The binder covers a largely hydrophobic patch of short helices and cysteine-bearing loops on a bacterial 4Fe-4S ferredoxin-type domain-containing protein. All structures and outcomes here are computed, and no affinity has been measured.

Target: MKNKTAKPKIDIERCKGCLLCVSVCPGKALALSGELNERGLRYVILKDTDKCTGCGMCALVCPDCAIEIKS

Starting nanobody: QVQLVESGGGLVQAGGSLRLSCAASGSISNIALMGWYRQAPGKERELVAAINRRGRTKYADSVKGRFTISRDNAKNTVYLQMNSLKPEDTAVYYCNFYDDYPDGGEYRFGIYWGKGTPVTVSS

Structure prediction before any mutation:
């Protein structure tokens, strides 16, 4: 049986790289990328999918509404 | 220097209600998330409720329907209305704020914790 865990999907163009989602994530599954979006801002990525518990705190904290939890 | 000050805890009988408050003092202006955590003796600290700047909330399953989180942005204050309290709700309750206007640079942000307010629910 596959275990479906809802995972964050990050809209990289909305993200400003403030790192609140990285700080609130209990599994430390998120990290700041080394890349720039089209607005010249660094954005957050889901670095380690296996550490994500699907809790949704990252989406809740994001001030830019850049994160959606999808399964 | 930001300090979080909780109030409203205490001793209450099962089935009763308490309202917790937590206010920020000092220079804080753009709080993205306010939350309440609790820690019972011998247990890990757990999320109770959180509310973001837009009013979206998340609750622990154990408190849904009984607890209500709200915030007053003008006062930088978060509230937790706790109804139908059970002995299992006995814990120290901590408020927690996430501020997305970090001082001095791109990778700075504010995370603040209160000192905690004890709640005891007797049977």
């Amino acid at each position: 049986m596959k275990n479906k865990t809802a995972k964050p999907k990050i809209d990289i163009e909305r993200c400003k790289g403030c790192l609140l989602c990285v700080s609130v994530c209990p599994g430390k599954a998120l990290a700041l990328s080394g890349e720039l979006n089209e607005r010249g801002l660094r954005y957050v990525i889901l670095k380690d999918t296996d550490k994500c518990t699907g809790c949704g705190m990252c989406a809740l904290v994001c001030p830019d509404c850049a994160i959606e939890i999808k399964s | 220097q930001v300090q979080l000050v909780e109030s409203g805890g205490g001793l209450v009988q099962a089935g009763g209600s308490l309202r917790l408050s937590c206010a920020a003092s000092g220079s804080i202006s753009n709080i993205a998330l306010m939350g309440w955590y609790r820690q019972a003796p011998g247990k890990e600290r757990e999320l109770v409720a959180a509310i973001n700047r837009r009013g979206r909330t998340k609750y622990a399953d154990s408190v849904k329907g009984r607890f209500t989180i709200s915030r007053d942005n003008a006062k930088n204050t978060v509230y937790l209305q706790m109804n139908s309290l059970k002995p299992e709700d006995t814990a120290v309750y901590y408020c927690n704020f996430y501020d997305d206007y970090p001082d001095g640079g791109e990778y700075r942000f504010g995370i603040y914790w209160g000192k905690g307010t004890p709640v005891t629910v007797s049977s």

Numbering runs sequentially along each chain, without an antibody scheme. At the start, the binder's Leu33 (CDR1), Leu47 (framework), Asn52 and Lys58 (CDR2) meet the target between Cys55 and Val61, while CDR3 reaches across Lys16 to Val24. Each design is compared with the parent, the best one so far.

The variant with Thr57 to Met, Tyr98 to Gln and Glu106 to Leu is predicted to lose much of the parent's strength, and no reliable pose emerges. Thr57 in CDR2 and Glu106 in CDR3 only graze the target, whereas Tyr98 in CDR3 covers its Leu20, Ser23, Val24 and Val61. Losing that ring is the likeliest cause, though it is not isolated.

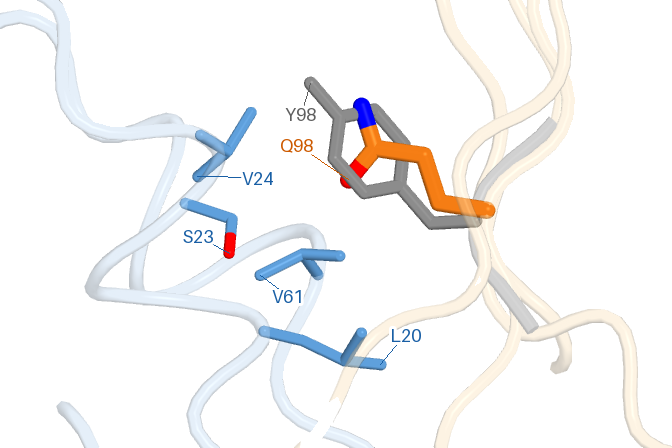
Tyr98 to Gln is overlaid on the parent's pose near target Leu20, Ser23, Val24 and Val61, with the old side chain gray, the new one orange and the target blue. Dashes in these pictures mark polar contacts in a single prediction; a bond that most other predictions lack is treated as absent in the text.

Once Ala32 to Glu, Pro102 to Tyr and Phe109 to Gln are in the sequence, predicted affinity is higher. Glu32 in CDR1 reaches target Leu20 and Pro63, where alanine offered little. In CDR3, Gln109 gives up target Leu20 but keeps Leu19 and hydrogen-bonds to Ser23, while position 102 stays clear. Credit cannot be divided, and all three mutations carry forward.

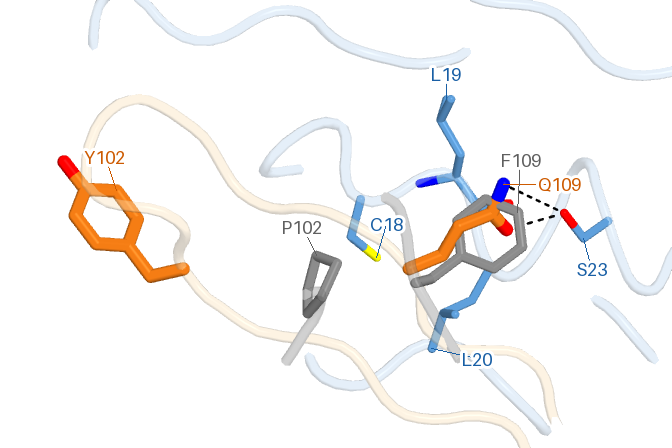
Phe109 to Gln and Pro102 to Tyr are shown with target Cys18, Leu19, Leu20 and Ser23.

Introduced alone, Gln109 to His improves predicted binding and joins the parent. Histidine keeps target Leu19 and the Ser23 hydrogen bond, regains Leu20, and bonds to the Cys18 backbone. Its ring seems to combine phenylalanine's flat face with glutamine's polarity.

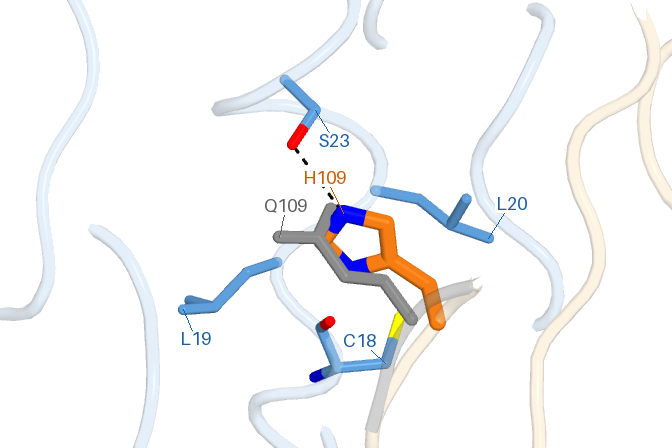
Gln109 to His is shown with target Cys18, Leu19, Leu20 and Ser23.

Compared with the parent, the binder carrying Arg53 to Ser shows a large loss of predicted affinity and cannot be placed with confidence. This CDR2 arginine only brushes target Pro63, so its contacts do not explain the result.

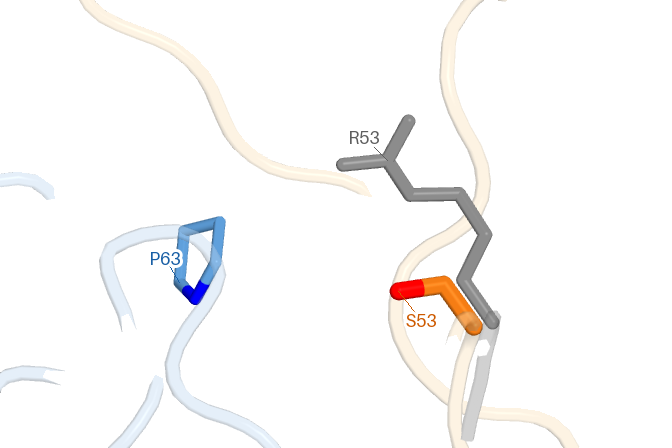
Arg53 to Ser is overlaid on the parent's pose near target Pro63.

Following Ile28 to Leu and Lys58 to Arg, the binder is expected to bind about as strongly as before. Position 28 in CDR1 is off the interface. Arginine, also long and cationic, preserves lysine's hydrogen bond to the target's Cys55 backbone and its contact with Met57. Neither mutation is kept.

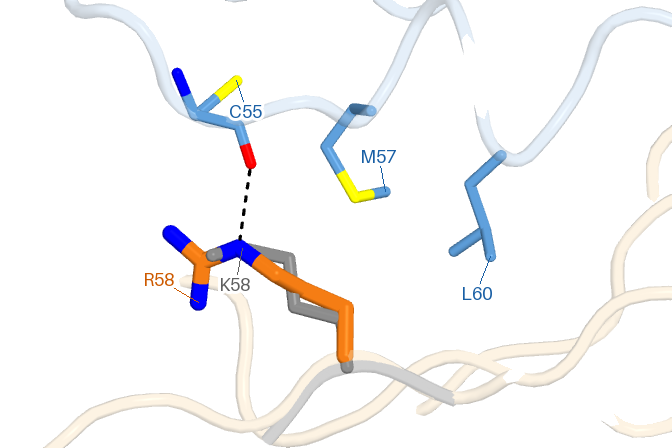
Lys58 to Arg is shown with target Cys55, Met57 and Leu60.

The interaction made by the Lys58 to Tyr variant is modelled as far weaker than the parent's. Tyrosine still lies against target Met57 but loses Cys55, including the backbone hydrogen bond. A rigid ring probably cannot place a donor where lysine or arginine can.

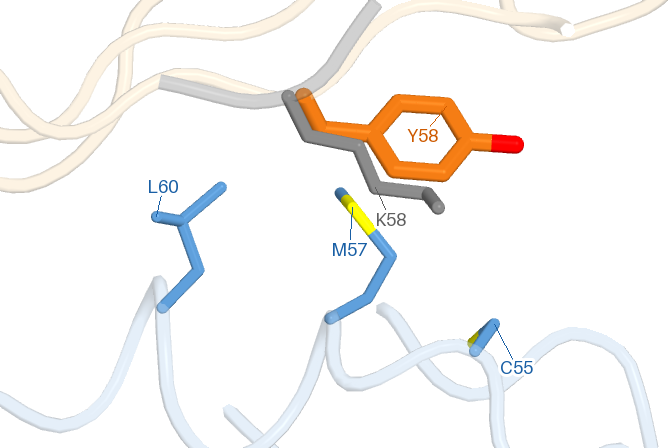
Lys58 to Tyr is shown with target Cys55, Met57 and Leu60.

With Tyr98 to Phe and Asp99 to Gln in CDR3, predicted affinity is lower. Phenylalanine keeps target Leu20, Val24 and Val61 and adds Ser23, although the binder's His109 fits less closely against that serine. Position 99 skims target Leu20 either way. These small shifts leave the cause unclear.

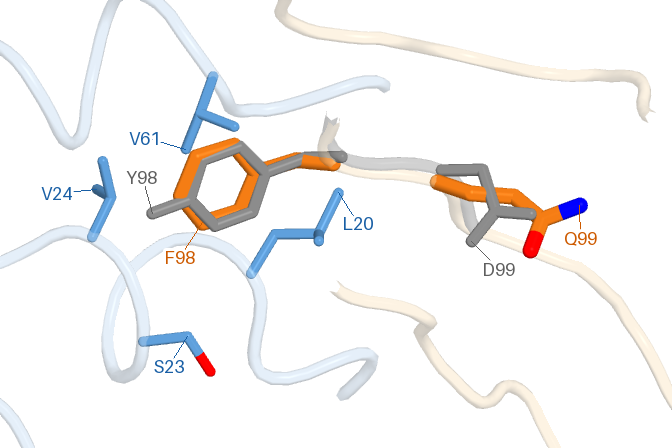
Tyr98 to Phe and Asp99 to Gln are shown with target Leu20, Ser23, Val24 and Val61.

Together, Asp100 to Leu and Asp103 to Tyr in CDR3 improve predicted binding, and both enter the parent. Asp100 forms a salt bridge with target Lys16 and touches Leu20 and Pro63, whereas leucine nestles against Lys16, Cys18 and Pro63. Nonpolar contact may be worth more here than the ion pair. Position 103 has no lasting contact, but its contribution cannot be excluded.

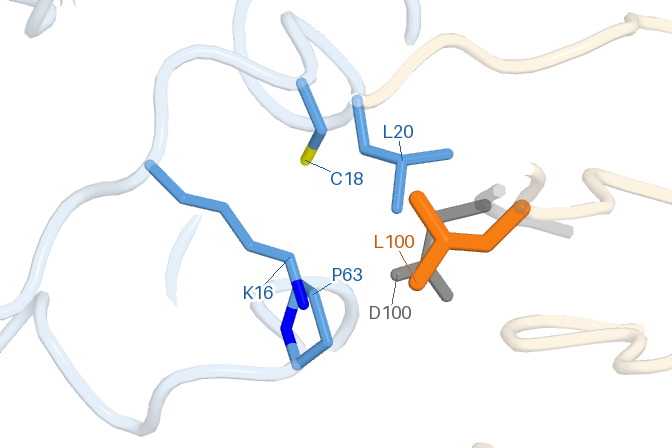
Asp100 to Leu is shown with target Lys16, Cys18, Leu20 and Pro63.

Against this parent, the binder carrying Leu33 to Val, Arg53 to Gln and Arg54 to Lys shows a steep fall in computed affinity. Leu33 spans target Leu60 and Val61, but the shorter valine reaches only Val61. The two CDR2 positions have little or no contact before or after, which points to valine without proving it responsible.

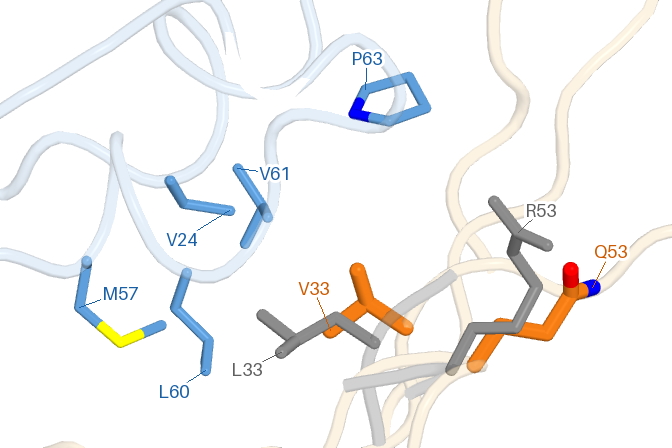
Leu33 to Val and Arg53 to Gln are shown with target Val24, Met57, Leu60, Val61 and Pro63.

After Ile28 to Leu and Lys58 to Arg are applied to the current parent, predicted binding is about as strong as before. Leu28 makes no stable contact, and Arg58 reproduces lysine's hold on target Cys55 and Met57. The parent stands.

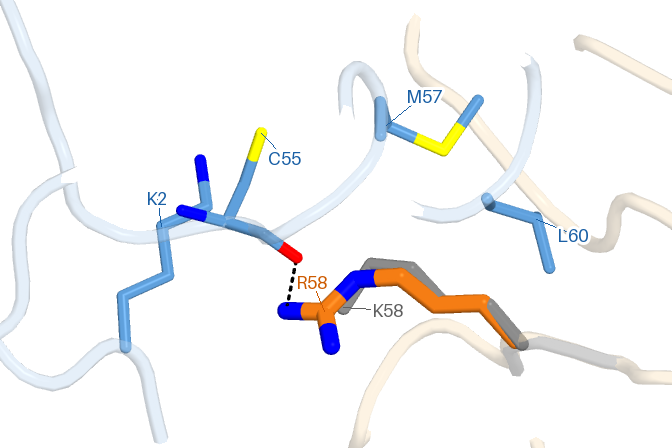
Lys58 to Arg is shown with target Lys2, Cys55, Met57 and Leu60.

The variant combining Arg53 to Ser, Arg56 to Asp and Lys58 to Arg roughly keeps the parent's predicted strength and is not adopted. Position 53 is now clear of the target, position 56 grazes its Leu60 with either charge, and Arg58 maintains the Cys55 hydrogen bond. The earlier loss with Ser53 therefore seems to depend on the surrounding sequence.

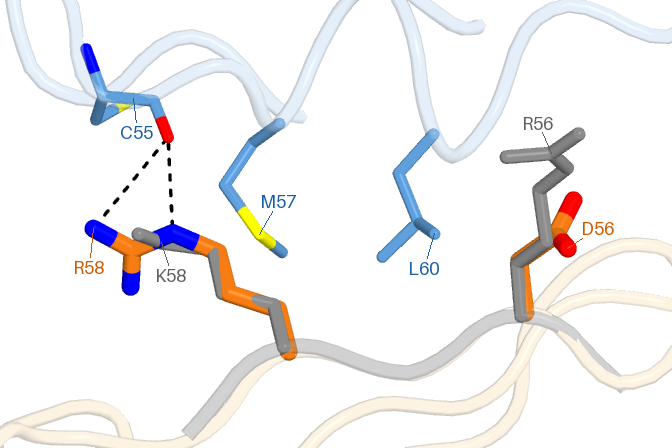
Lys58 to Arg and Arg56 to Asp are shown with target Cys55, Met57 and Leu60.

Once Leu33 to Lys is in place, expected affinity is far lower, and no dependable pose is found. In the parent's arrangement, lysine would bring a charge against target Leu60 and Val61, a greasy surface with little to offset the cost of shedding water.

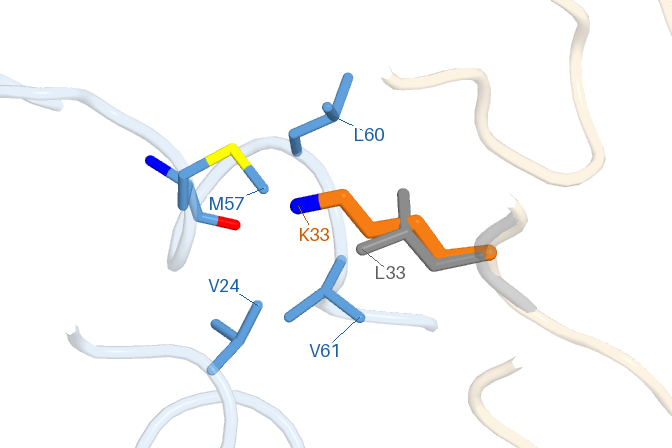
Leu33 to Lys is overlaid on the parent's pose near target Val24, Met57, Leu60 and Val61.

Introducing Tyr98 to Phe and Arg108 to Tyr impairs predicted binding. Phenylalanine retains target Leu20, Ser23 and Val24, while CDR3 position 108 loses its faint touch on Cys18. The parent's salt bridge from Glu106 to target Arg42 also disappears. Phe98 is common to this loss and an earlier one, so the hydroxyl may matter, but it is never removed alone.

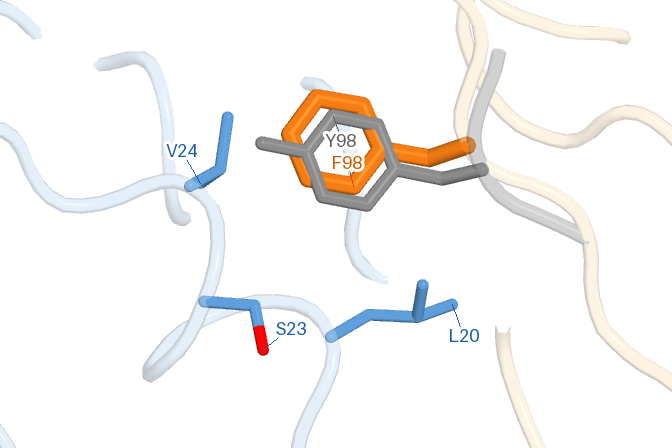
Tyr98 to Phe is shown with target Leu20, Ser23 and Val24.

Relative to the parent, the design with Tyr98 to Asn and Tyr107 to Phe shows a large drop in modelled affinity. Phe107 in CDR3 keeps tyrosine's contacts with target Lys16 and Cys18, but the small Asn98 loses Leu20 and hardly reaches Ser23 and Val24. The binder also loses its Leu100 contact with Pro63, Glu106 salt bridge and His109 bond to Ser23, suggesting that Tyr98 helps seat the whole loop.

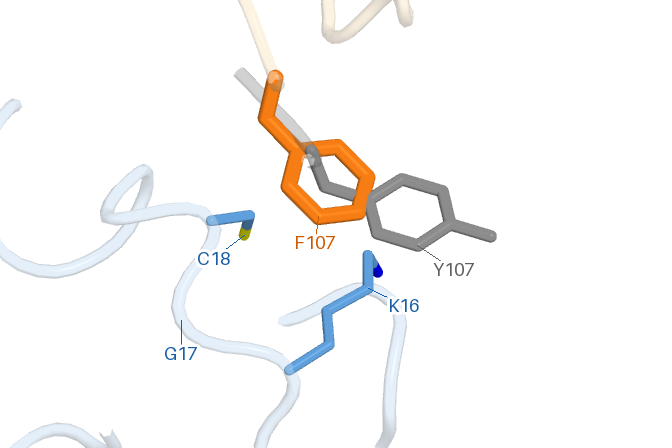
Tyr107 to Phe is shown with target Lys16, Gly17 and Cys18.

Following Arg54 to Tyr, Tyr98 to Phe and Asp99 to Arg, the binder is predicted to bind much more weakly. Position 54 loses its light contact with target Cys62, Pro63 and Cys65, Phe98 holds Leu20 and Val24 without Ser23, and position 99 remains marginal. The binder's Glu32 leaves target Pro63 and its Glu106 salt bridge breaks, with no single mutation clearly responsible.

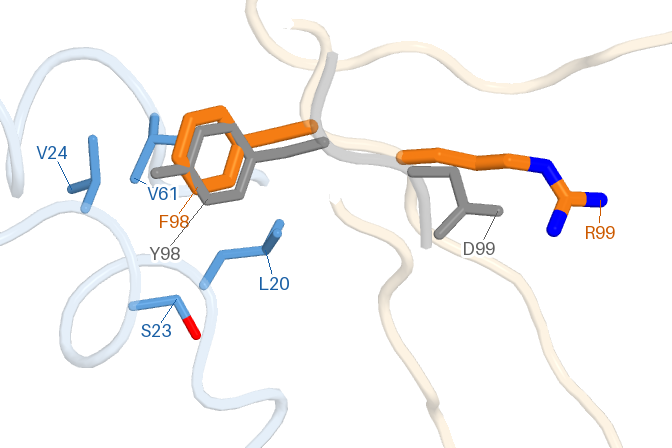
Tyr98 to Phe and Asp99 to Arg are shown with target Leu20, Ser23, Val24 and Val61.

The interaction made by the Tyr107 to Arg variant loses predicted strength against the parent. Arginine gains a salt bridge to target Asp64, but gives up Cys18 and brings positive charge close to Lys16. Repulsion and the loss of the Glu106 salt bridge plausibly outweigh the new pairing.

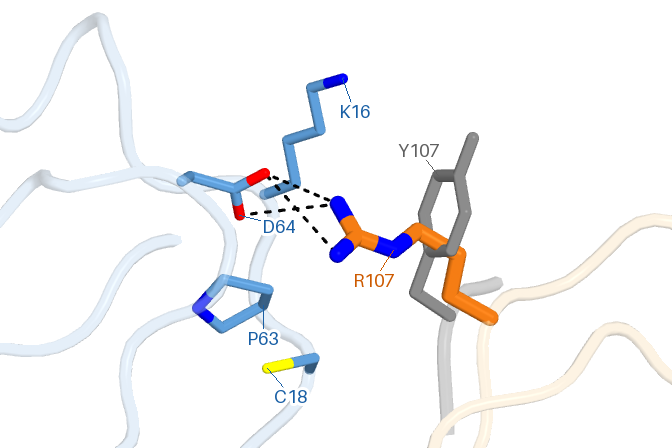
Tyr107 to Arg is shown with target Lys16, Cys18, Pro63 and Asp64.

With Glu106 to Asp, Tyr107 to Pro and His109 to Gly, computed affinity is much lower. The shorter Asp106 no longer reaches target Arg42, although Pro107 still meets Lys16 and Cys18. Gly109 forfeits histidine's hydrogen bonds and nearly all its packing. Proline and glycine may also disturb the loop's shape.

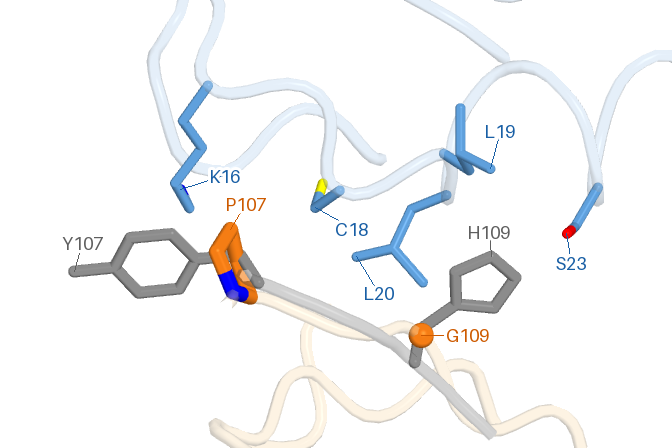
His109 to Gly and Tyr107 to Pro are shown with target Lys16, Cys18, Leu19, Leu20 and Ser23.

When introduced together, Glu32 to Phe and His109 to Ile severely impair predicted binding. Phe32 keeps target Leu20 but exchanges Pro63 for Val61. Ile109 touches target Leu20 and Ser23, but loses Leu19 and cannot supply histidine's hydrogen bonds. Added hydrophobicity apparently does not make up for lost fit.

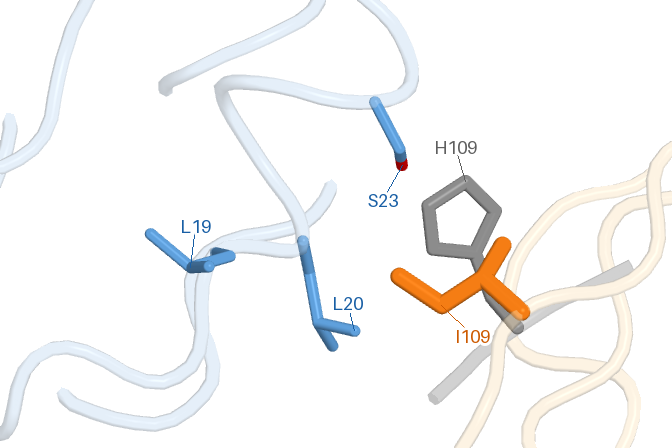
His109 to Ile is shown near target Leu19, Leu20 and Ser23, with the parent overlaid on the new pose.

In comparison with the parent, the binder carrying Leu33 to Ile and Tyr107 to Ser shows a large loss of expected affinity. Like valine, isoleucine branches close to the backbone, and it too keeps target Val61 but loses Leu60. Ser107 retains target Cys18 but not Lys16. Either gap could contribute.

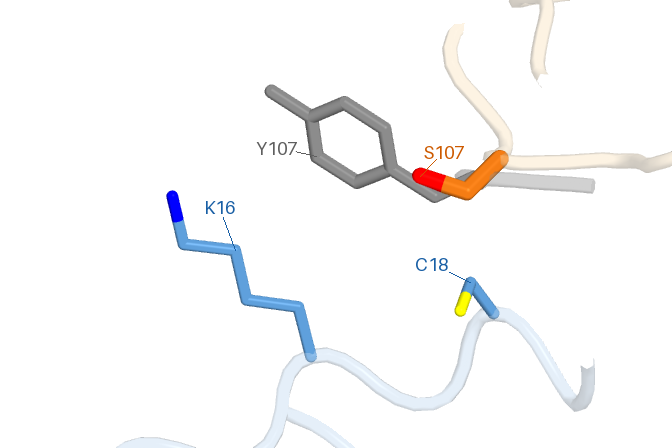
Tyr107 to Ser is shown with target Lys16 and Cys18.

The best design overall carries Ala32 to Glu, Asp100 to Leu, Pro102 to Tyr, Asp103 to Tyr and Phe109 to His. It has a confidently modelled interface and is predicted to bind far better than the start.

Final nanobody: QVQLVESGGGLVQAGGSLRLSCAASGSISNIELMGWYRQAPGKERELVAAINRRGRTKYADSVKGRFTISRDNAKNTVYLQMNSLKPEDTAVYYCNFYDLYYYGGEYRHGIYWGKGTPVTVSS

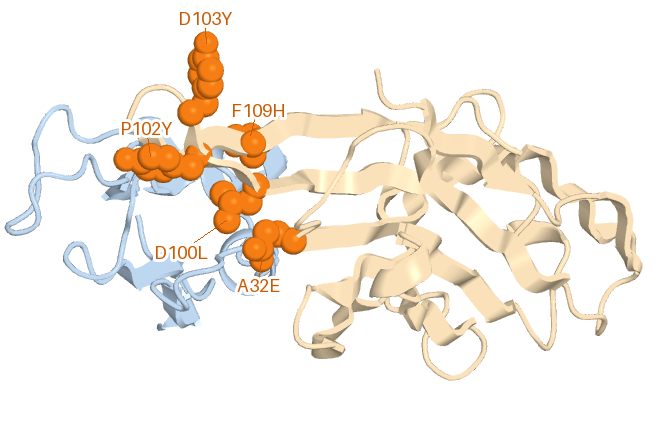
The final complex shows the target in pale blue and the binder in pale orange, with side chains that differ from the start as orange spheres.

The predictions favor well-fitted nonpolar contact with a few hydrogen bonds alongside. In the binder, that means leucine at 33 against target Leu60 and Val61, and tyrosine at 98 over Leu20, Ser23 and Val24. Binder position 109 does best with histidine, which covers target Leu19 and Leu20 while bonding to Ser23 and the Cys18 backbone. Position 58 suits a long, flexible donor, lysine or arginine, for the target's Cys55 backbone. The best design also sets Leu100 and Tyr107 against target Lys16 and Cys18, Glu32 against Leu20 and Pro63, and Glu106 against Arg42, though the benefit of Leu100, Glu32 and Glu106 is not isolated. The binder's Leu47 and Asn52 meet target Met57 and Leu60 and remain untested.

The predictions argue against lysine at binder position 33, tyrosine at 58 and positive charge at 107 beside target Lys16. Less firmly, since these mutations come with others, they disfavor valine or isoleucine at 33, any replacement tried for Tyr98, and side chains at 109 that cannot hydrogen-bond.